# Editing a nanobody against a DUF3846 domain-containing protein

Our target was a DUF3846 domain-containing protein from unclassified Caudoviricetes.

Target sequence: MKGVVVTTNHEVRVEDFSDPLYKTVGSAVGGYIEHVHPMRLARPLCMIVNEEGRLLDLPLNHIGSFFYGTDQHGEPIVGNIVVMKDGYRNGEPDIVGLDDSEVERVKYTISTLMSMMNLQPKGDNT

Starting nanobody, numbered sequentially along the chain: EVQLVESGGGLVQAGGSLRLSCVASGITINDFGMAWYRQPPGNERDWVATIFFDTTYYADSVKGRFTVSRDNAKNTLYLQMNSLEPEDTATYYCWDSFRNIWGQGTLVTVSS

The predicted pose of the binder on its target:
């Protein structure tokens, strides 16, 4: 099952996650996973984050925080994120992978967002 | 002055059809996710359909009956609703996910 990983260093990669997802996606986010429907990511797209990211003092994820939606009462997203999709597995609601066209479109959306936010590996956007 | 304005709602008999429109102004409709939601009377707002680039997604309750589409030249999102049922009665909202902008809604009433 494919997902798009966005790191706290603004790297974007595609990973193919095998079952069980709590283990393989957990490795990508660095711990226990939390399934999120953020305010700027249209269903059925979803976001997976580290459930304990603040306890682990993980760094800010600017892309994840944008999708989640900042307001004065919201907390930012920290650690790596994974974009995947809601669907069905064995007749029950579950996380499913992105197909190849969905992967490319998600990557393009994130790349556009990074450009709009001046997020670059050089760190010259302060 | 950025806004989404829905239209095309009204009273229709069960089995009928309606086409909703959502015209964007102050922004250009883009590929990054636009959706229709609906709020039945006295209930929470439910997801109906999404268009993401040229891929469409539907809630199970409307799959096969509703079609979301986009006309970029007219800066307009559409929802074609066929085989309407009384359970489809709701205020329908247009949503731009990337900007998190909602329209004010258009009421659809389906009589039995």
């Amino acid at each position: 099952m494919k997902g798009v990983v966005v790191t706290t260093n603004h790297e974007v990669r595609v990973e193919d996650f095998s079952d069980p997802l709590y283990k393989t996606v957990g490795s990508a986010v660095g711990g226990y996973i939390e399934h999120v429907h953020p305010m700027r990511l249209a269903r059925p797209l979803c976001m997976i984050v580290n459930e304990e990211g603040r306890l682990l003092d993980l760094p800010l994820n600017h892309i994840g925080s944008f999708f989640y939606g900042t307001d004065q009462h919201g907390e930012p997203i920290v650690g790596n994120i994974v974009v995947m999709k809601d669907g069905y597995r064995n007749g029950e609601p579950d996380i499913v992978g992105l197909d190849d066209s969905e992967v490319e479109r998600v990557k393009y959306t994130i790349s556009t967002l990074m450009s709009m936010m001046n997020l670059q590996p050089k760190g010259d956007n302060t | 002055e950025v806004q989404l304005v829905e239209s095309g709602g009204g009273l229709v008999q069960a089995g009928g059809s309606l086409r909703l429109s959502c015209v964007a102004s102050g922004i250009t409709i883009n590929d990054f996710g636009m959706a229709w939601y609906r709020q039945p009377p006295g209930n929470e707002r439910d997801w109906v359909a999404t268009i993401f680039f040229d891929t469409t997604y539907y809630a199970d309750s409307v799959k096969g009956r509703f079609t979301v589409s986009r006309d970029n030249a007219k800066n307009t999102l559409y929802l074609q609703m066929n085989s309407l049922e009384p359970e489809d009665t709701a205020t329908y909202y247009c949503w731009d996910s990337f900007r998190n902008i909602w329209g004010q809604g258009t009421l659809v009433t389906v009589s039995s």

Every structure and outcome here came from computational prediction, and none was measured.

## Round 1: F52W

We began in the binder's CDR2 loop with F52W, where phenylalanine rested against target L45, R105 and V106. In our computational screen, the edit was predicted to weaken binding greatly. No reliable pose emerged, perhaps because tryptophan's double ring was too bulky for the site. We kept F52.

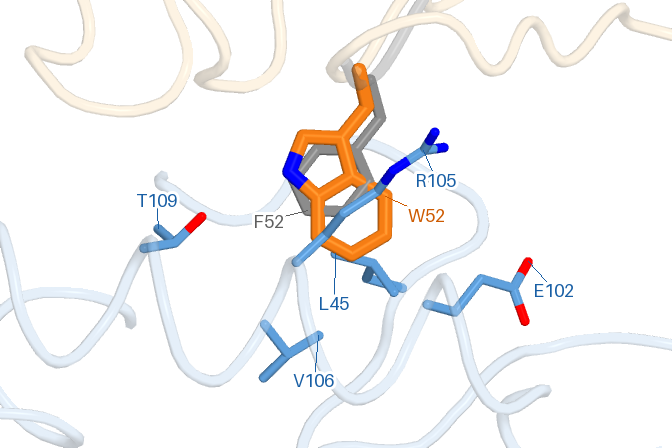
F52W beside target L45, R105 and V106, with the old side chain gray, the new one orange and target residues blue. These views use one predicted model apiece and draw its polar contacts as dashes; the text goes by what most predictions agree on, which may be fewer bonds.

## Round 2: I29L

Next came I29L in CDR1, at an isoleucine with no stable target contact. The prediction suggested a more potent binder, and this became the parent sequence. Leucine made no stable contact either, so the contacts did not explain the gain.

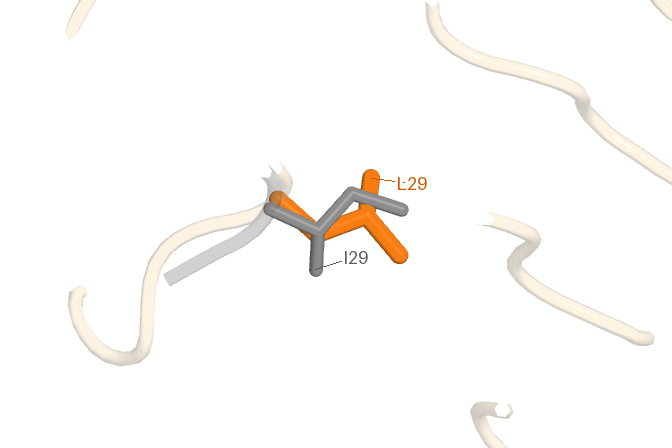
I29L, with no target residue near enough to draw.

## Round 3: Y57I

Back in CDR2, Y57I replaced a tyrosine that lay against target P44 and E102 and hydrogen-bonded to the latter. In the model, this variant performed far worse than the parent sequence. It could not be placed reliably, plausibly because isoleucine offered neither a flat ring nor a hydroxyl.

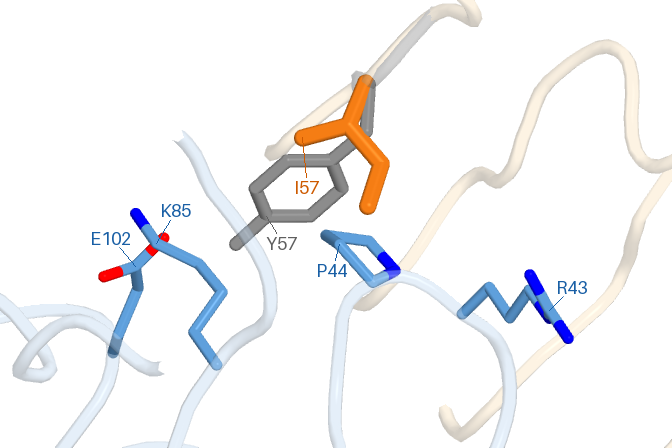
Y57I laid onto the earlier pose, near target R43, P44, K85 and E102.

## Round 4: F52Q+F98Y

F52Q+F98Y changed two loops at once. Binder F52 touched target L45, R105 and V106, while F98 in CDR3 touched target F66, T109, L113 and M116. Predicted target engagement was sharply reduced, and we kept neither edit.

The pose shifted. Binder Q52 hydrogen-bonded to the target's R40 backbone and touched T109. Binder Y98 lay against target R40 and F66, its backbone hydrogen-bonding to R40 and Q72. Even the binder's unedited F32 moved, from target Y108, T109 and T112 to F66, L113 and M116. Added polarity at two largely hydrophobic sites may have caused this, but we could not separate the edits.

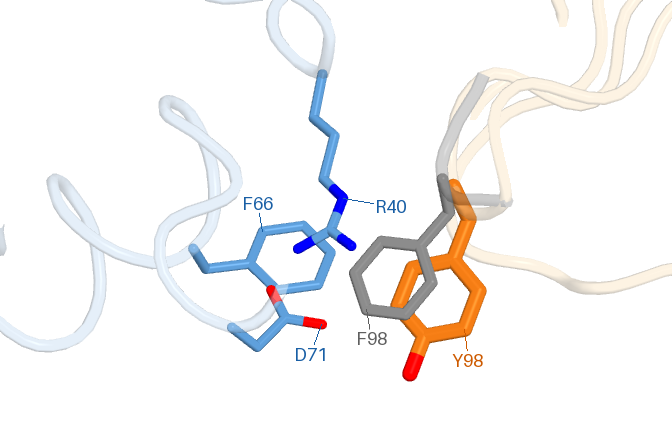
F98Y near target R40, F66 and D71, with the old binder laid onto the new pose.

## Round 5: F98I

F98I replaced that same CDR3 ring, which sat on target F66, T109, L113 and M116. The model expected binding to rise, and we carried the edit forward. I98 retained F66 and L113 and made a backbone hydrogen bond to target R40, while binder W95 lost contact with target M39. A smaller hydrophobic side chain may have let the loop settle more comfortably.

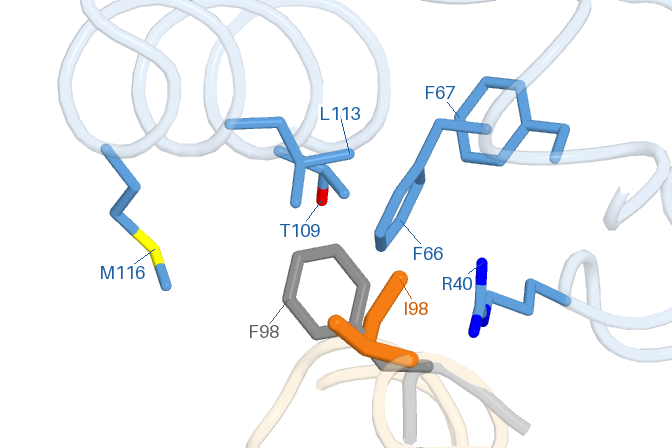
F98I among target R40, F66, F67, T109, L113 and M116.

## Round 6: I98V

What about one carbon fewer? I98V shortened the side chain touching target F66 and L113. The screen predicted essentially unchanged binding, so I98 stayed. Valine kept the backbone hydrogen bond to target R40 but lost both hydrophobic contacts, suggesting that they contributed little in this setting.

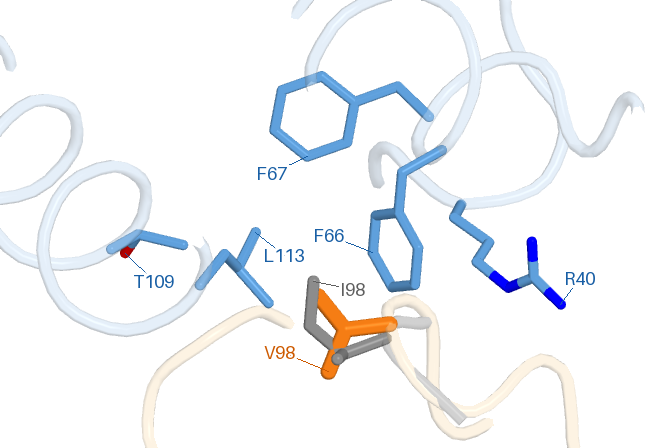
I98V near target R40, F66 and L113.

## Round 7: D54G

D54G removed the CDR2 aspartate that formed a salt bridge with target R105. The calculation pointed to a less potent binder than the parent sequence. Glycine only grazed R105, so the likely cost was the lost charge pairing, perhaps along with a looser loop.

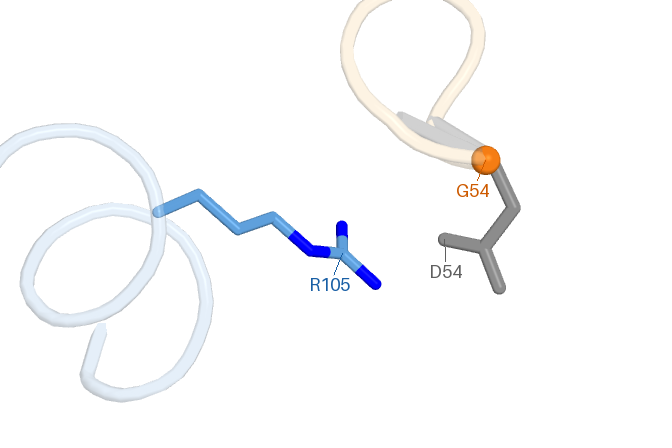
D54G beside target R105.

## Round 8: F32W+F52I

F32W+F52I replaced two phenylalanines: one in CDR1, on target Y108, T109 and T112, and one in CDR2, on target L45, R105 and V106. Computationally, the pair performed far worse than the parent sequence and gave no dependable pose. Both original rings met the same target helix, so reshaping them may have spoiled that fit, though either edit could have been responsible.

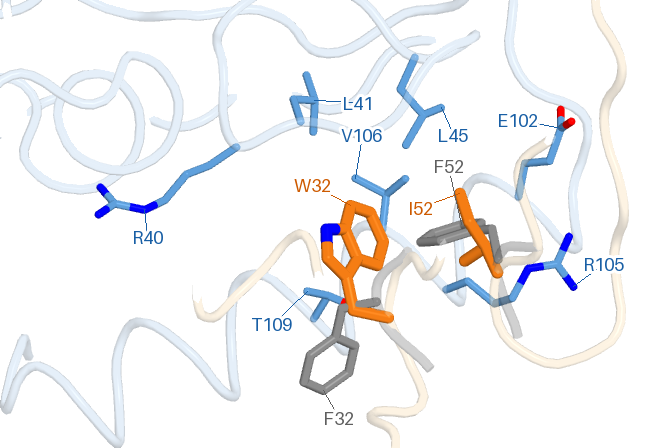
F32W+F52I near target L45, R105, V106 and T109.

## Round 9: T50L

With T50L, we turned to a CDR2 threonine that hydrogen-bonded to the backbone of target R43. Modelled engagement dropped steeply, and no convincing pose appeared. Leucine had no hydroxyl to offer that bond, and its bulk may also have crowded the target loop.

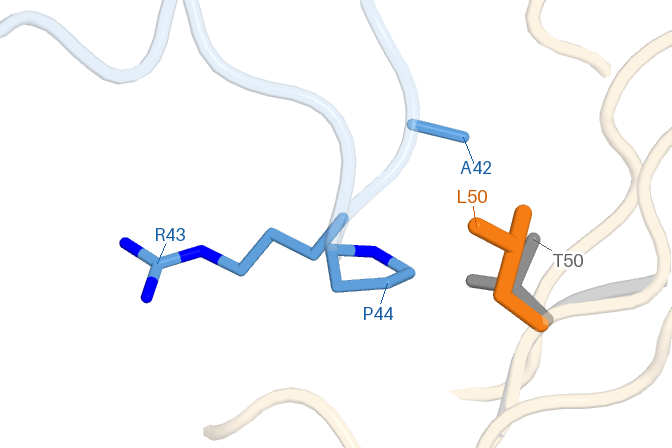
T50L laid onto the earlier pose, beside target A42, R43 and P44.

## Round 10: F53V

F53V exchanged the CDR2 ring that leaned on target R105 and Y108. The model expected binding to fall a long way, and it could not settle on a pose. Valine was probably too short to cover the arginine and tyrosine as a broad aromatic face could.

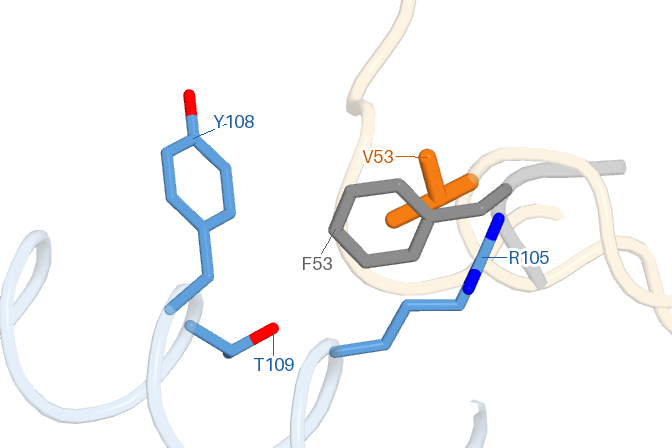
F53V beside target R105, Y108 and T109.

## Round 11: F52Y

F52Y added just a hydroxyl to the CDR2 ring against target L45, R105 and V106. Our screen predicted weaker binding, so F52 stayed.

Yet tyrosine kept those contacts and added hydrogen bonds to target T109 and the backbones of R105 and V106. Binder N100 also gained one to target Q72. The contacts alone did not explain the loss, but stripping water from the hydroxyl may have cost more than the new bonds repaid.

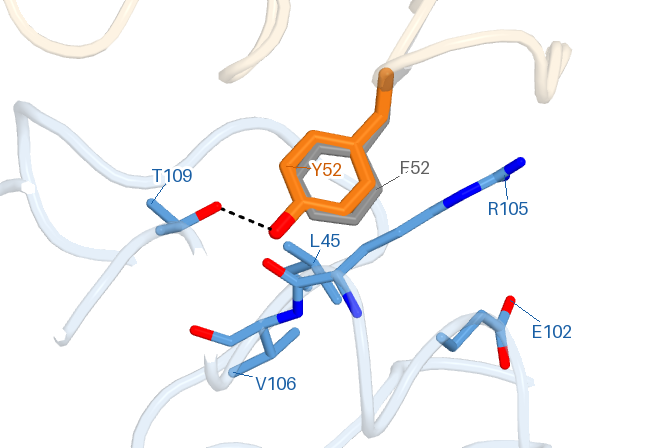
F52Y among target L45, R105, V106 and T109.

## Round 12: F53L

F53L put leucine in place of the CDR2 ring on target R105 and Y108. The prediction suggested a far less potent binder, with no trustworthy pose. Taken with valine, this implied that hydrophobicity alone was insufficient, and that the ring's shape or its attraction to arginine's charge mattered.

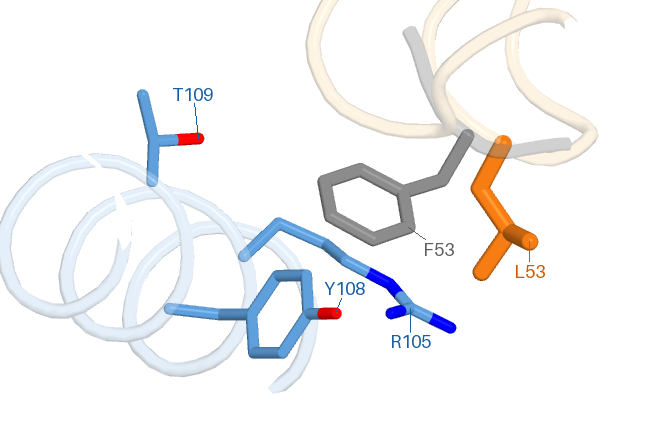
F53L beside target R105, Y108 and T109.

## Round 13: S97L

In CDR3, S97L enlarged a serine that touched target A42. The variant performed far worse than the parent sequence in the model, and its placement was uncertain. A branched, nonpolar side chain may have fitted poorly beside the polar backbone of that target loop.

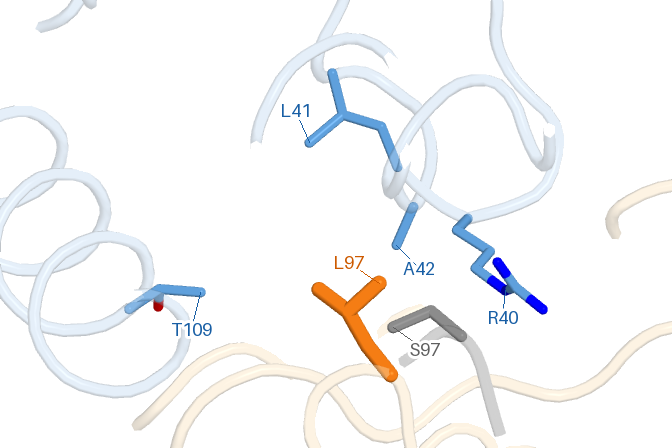
S97L near target R40, L41, A42 and T109.

## Round 14: N30S+W95K

N30S+W95K changed a CDR1 asparagine with no lasting target contact and a CDR3 tryptophan resting on target A42. Predicted engagement improved, and both edits entered the parent sequence.

S30 made no lasting contact either, but K95 hydrogen-bonded to the backbone of target M39, and binder I98 gained contact with target F67. A flexible hydrogen-bond donor may have suited the target loop better than a bulky ring, although neither edit was tested alone.

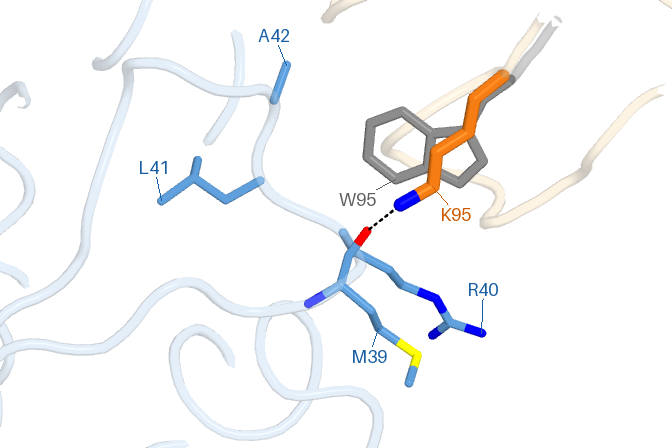
W95K beside target M39, R40, L41 and A42.

## Round 15: I98F

I98F restored the original CDR3 ring where isoleucine now touched target F66, F67 and L113. The model expected binding to hold, and we retained I98. Phenylalanine reached target F66, T109, L113 and M116, a broader footprint with no evident benefit. Isoleucine's earlier advantage apparently depended on the surrounding sequence.

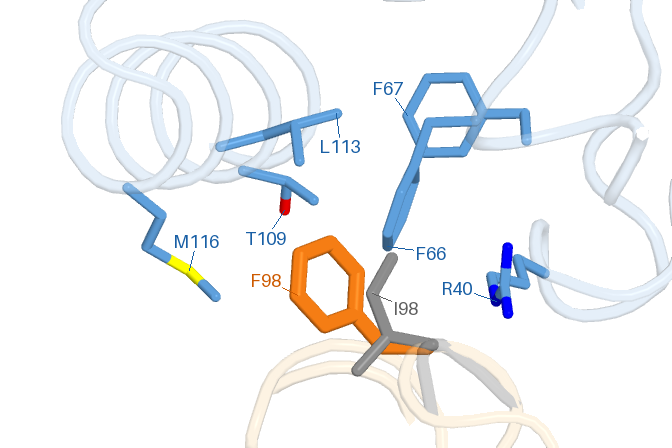
I98F among target F66, F67, T109, L113 and M116.

## Round 16: L29I+I98F

L29I+I98F reversed two earlier edits, at binder L29, which had no stable contact, and I98, which touched target F66, F67 and L113. The screen predicted about the same binding, so the parent sequence stood. I29 found no steady partner, while F98 kept isoleucine's partners and added target T109 and M116. With S30 and K95 present, the two earlier edits seemed to matter little.

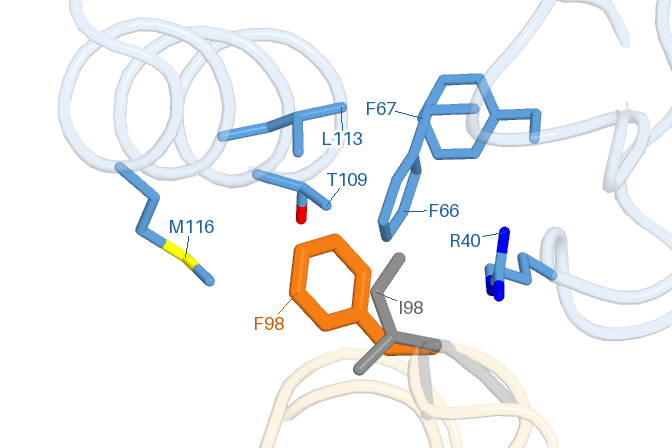
I98F from the paired edit, near target F66, F67, T109, L113 and M116.

## Round 17: S97Q

S97Q lengthened the CDR3 serine beside target A42. The calculation suggested a roughly equally potent binder, and S97 remained. Glutamine hydrogen-bonded to the target's M39 backbone and lay along R40, L41 and A42. Leucine's difficulty was therefore more likely shape or lack of polarity than size alone.

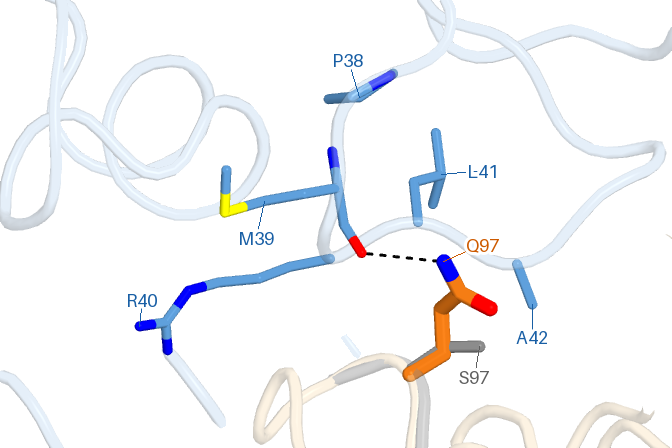
S97Q alongside target P38, M39, R40, L41 and A42.

## Round 18: T50I+F53I

T50I+F53I replaced the CDR2 threonine bonded to the target's R43 backbone and the ring on target R105 and Y108. In the prediction, the pair performed far worse than the parent sequence, without a credible pose. Losing the hydroxyl and the ring echoed the earlier single edits at these positions, though we could not apportion the loss.

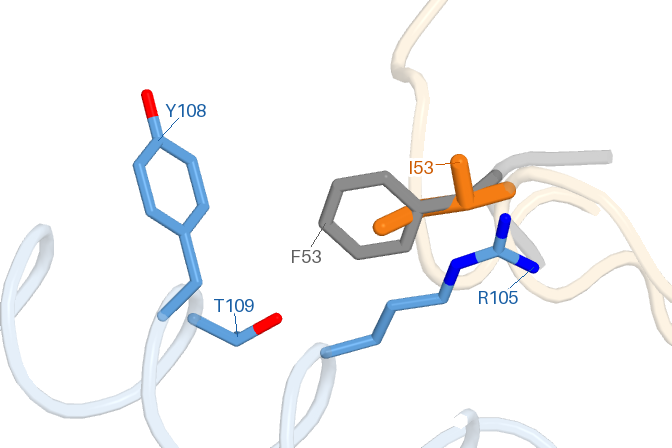
F53I laid onto the earlier pose, beside target R105, Y108 and T109.

## What this target wanted from a binder

The best design was I29L+N30S+W95K+F98I, from round 14. It had a confidently modelled interface and was predicted to bind far better than the start.

Final sequence: EVQLVESGGGLVQAGGSLRLSCVASGITLSDFGMAWYRQPPGNERDWVATIFFDTTYYADSVKGRFTVSRDNAKNTLYLQMNSLEPEDTATYYCKDSIRNIWGQGTLVTVSS

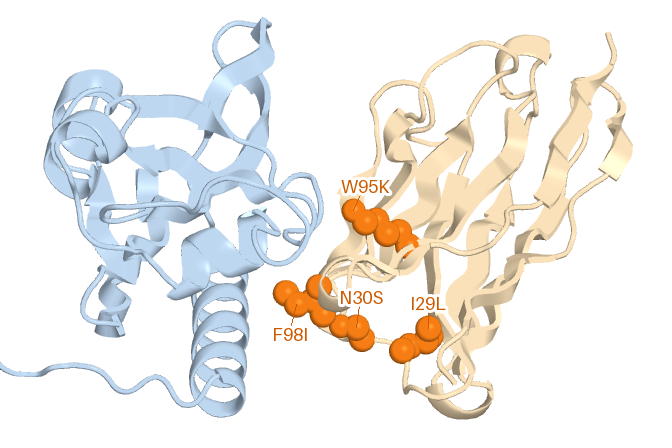
The final complex, with the target pale blue, the binder pale orange and side chains differing from the start as orange spheres.

Above all, the predictions favored preserving the binder's CDR2. That meant phenylalanine at 52 and 53, against the target helix bearing R105, and tyrosine at 57, against target P44 and E102. It also meant a small hydrogen-bonding threonine at 50 for the target's R43 backbone, and a negative charge at 54 for its R105. Binder F32, W47, T55, D60 and N100 also contacted the target, but none was edited alone.

CDR3 allowed more freedom. The predictions favored a hydrophobic residue at 98, near target F66 and L113, with valine and phenylalanine each matching isoleucine in some setting. Facing the target's M39 to A42 loop, they favored polar side chains: serine or glutamine at 97, and lysine at 95, tested only alongside S30.

They argued against enlarging the ring at binder position 52 or adding a hydroxyl to it, removing the charge at 54, trading the rings at 53 or 57 for aliphatic side chains, and placing leucine at 50 or 97.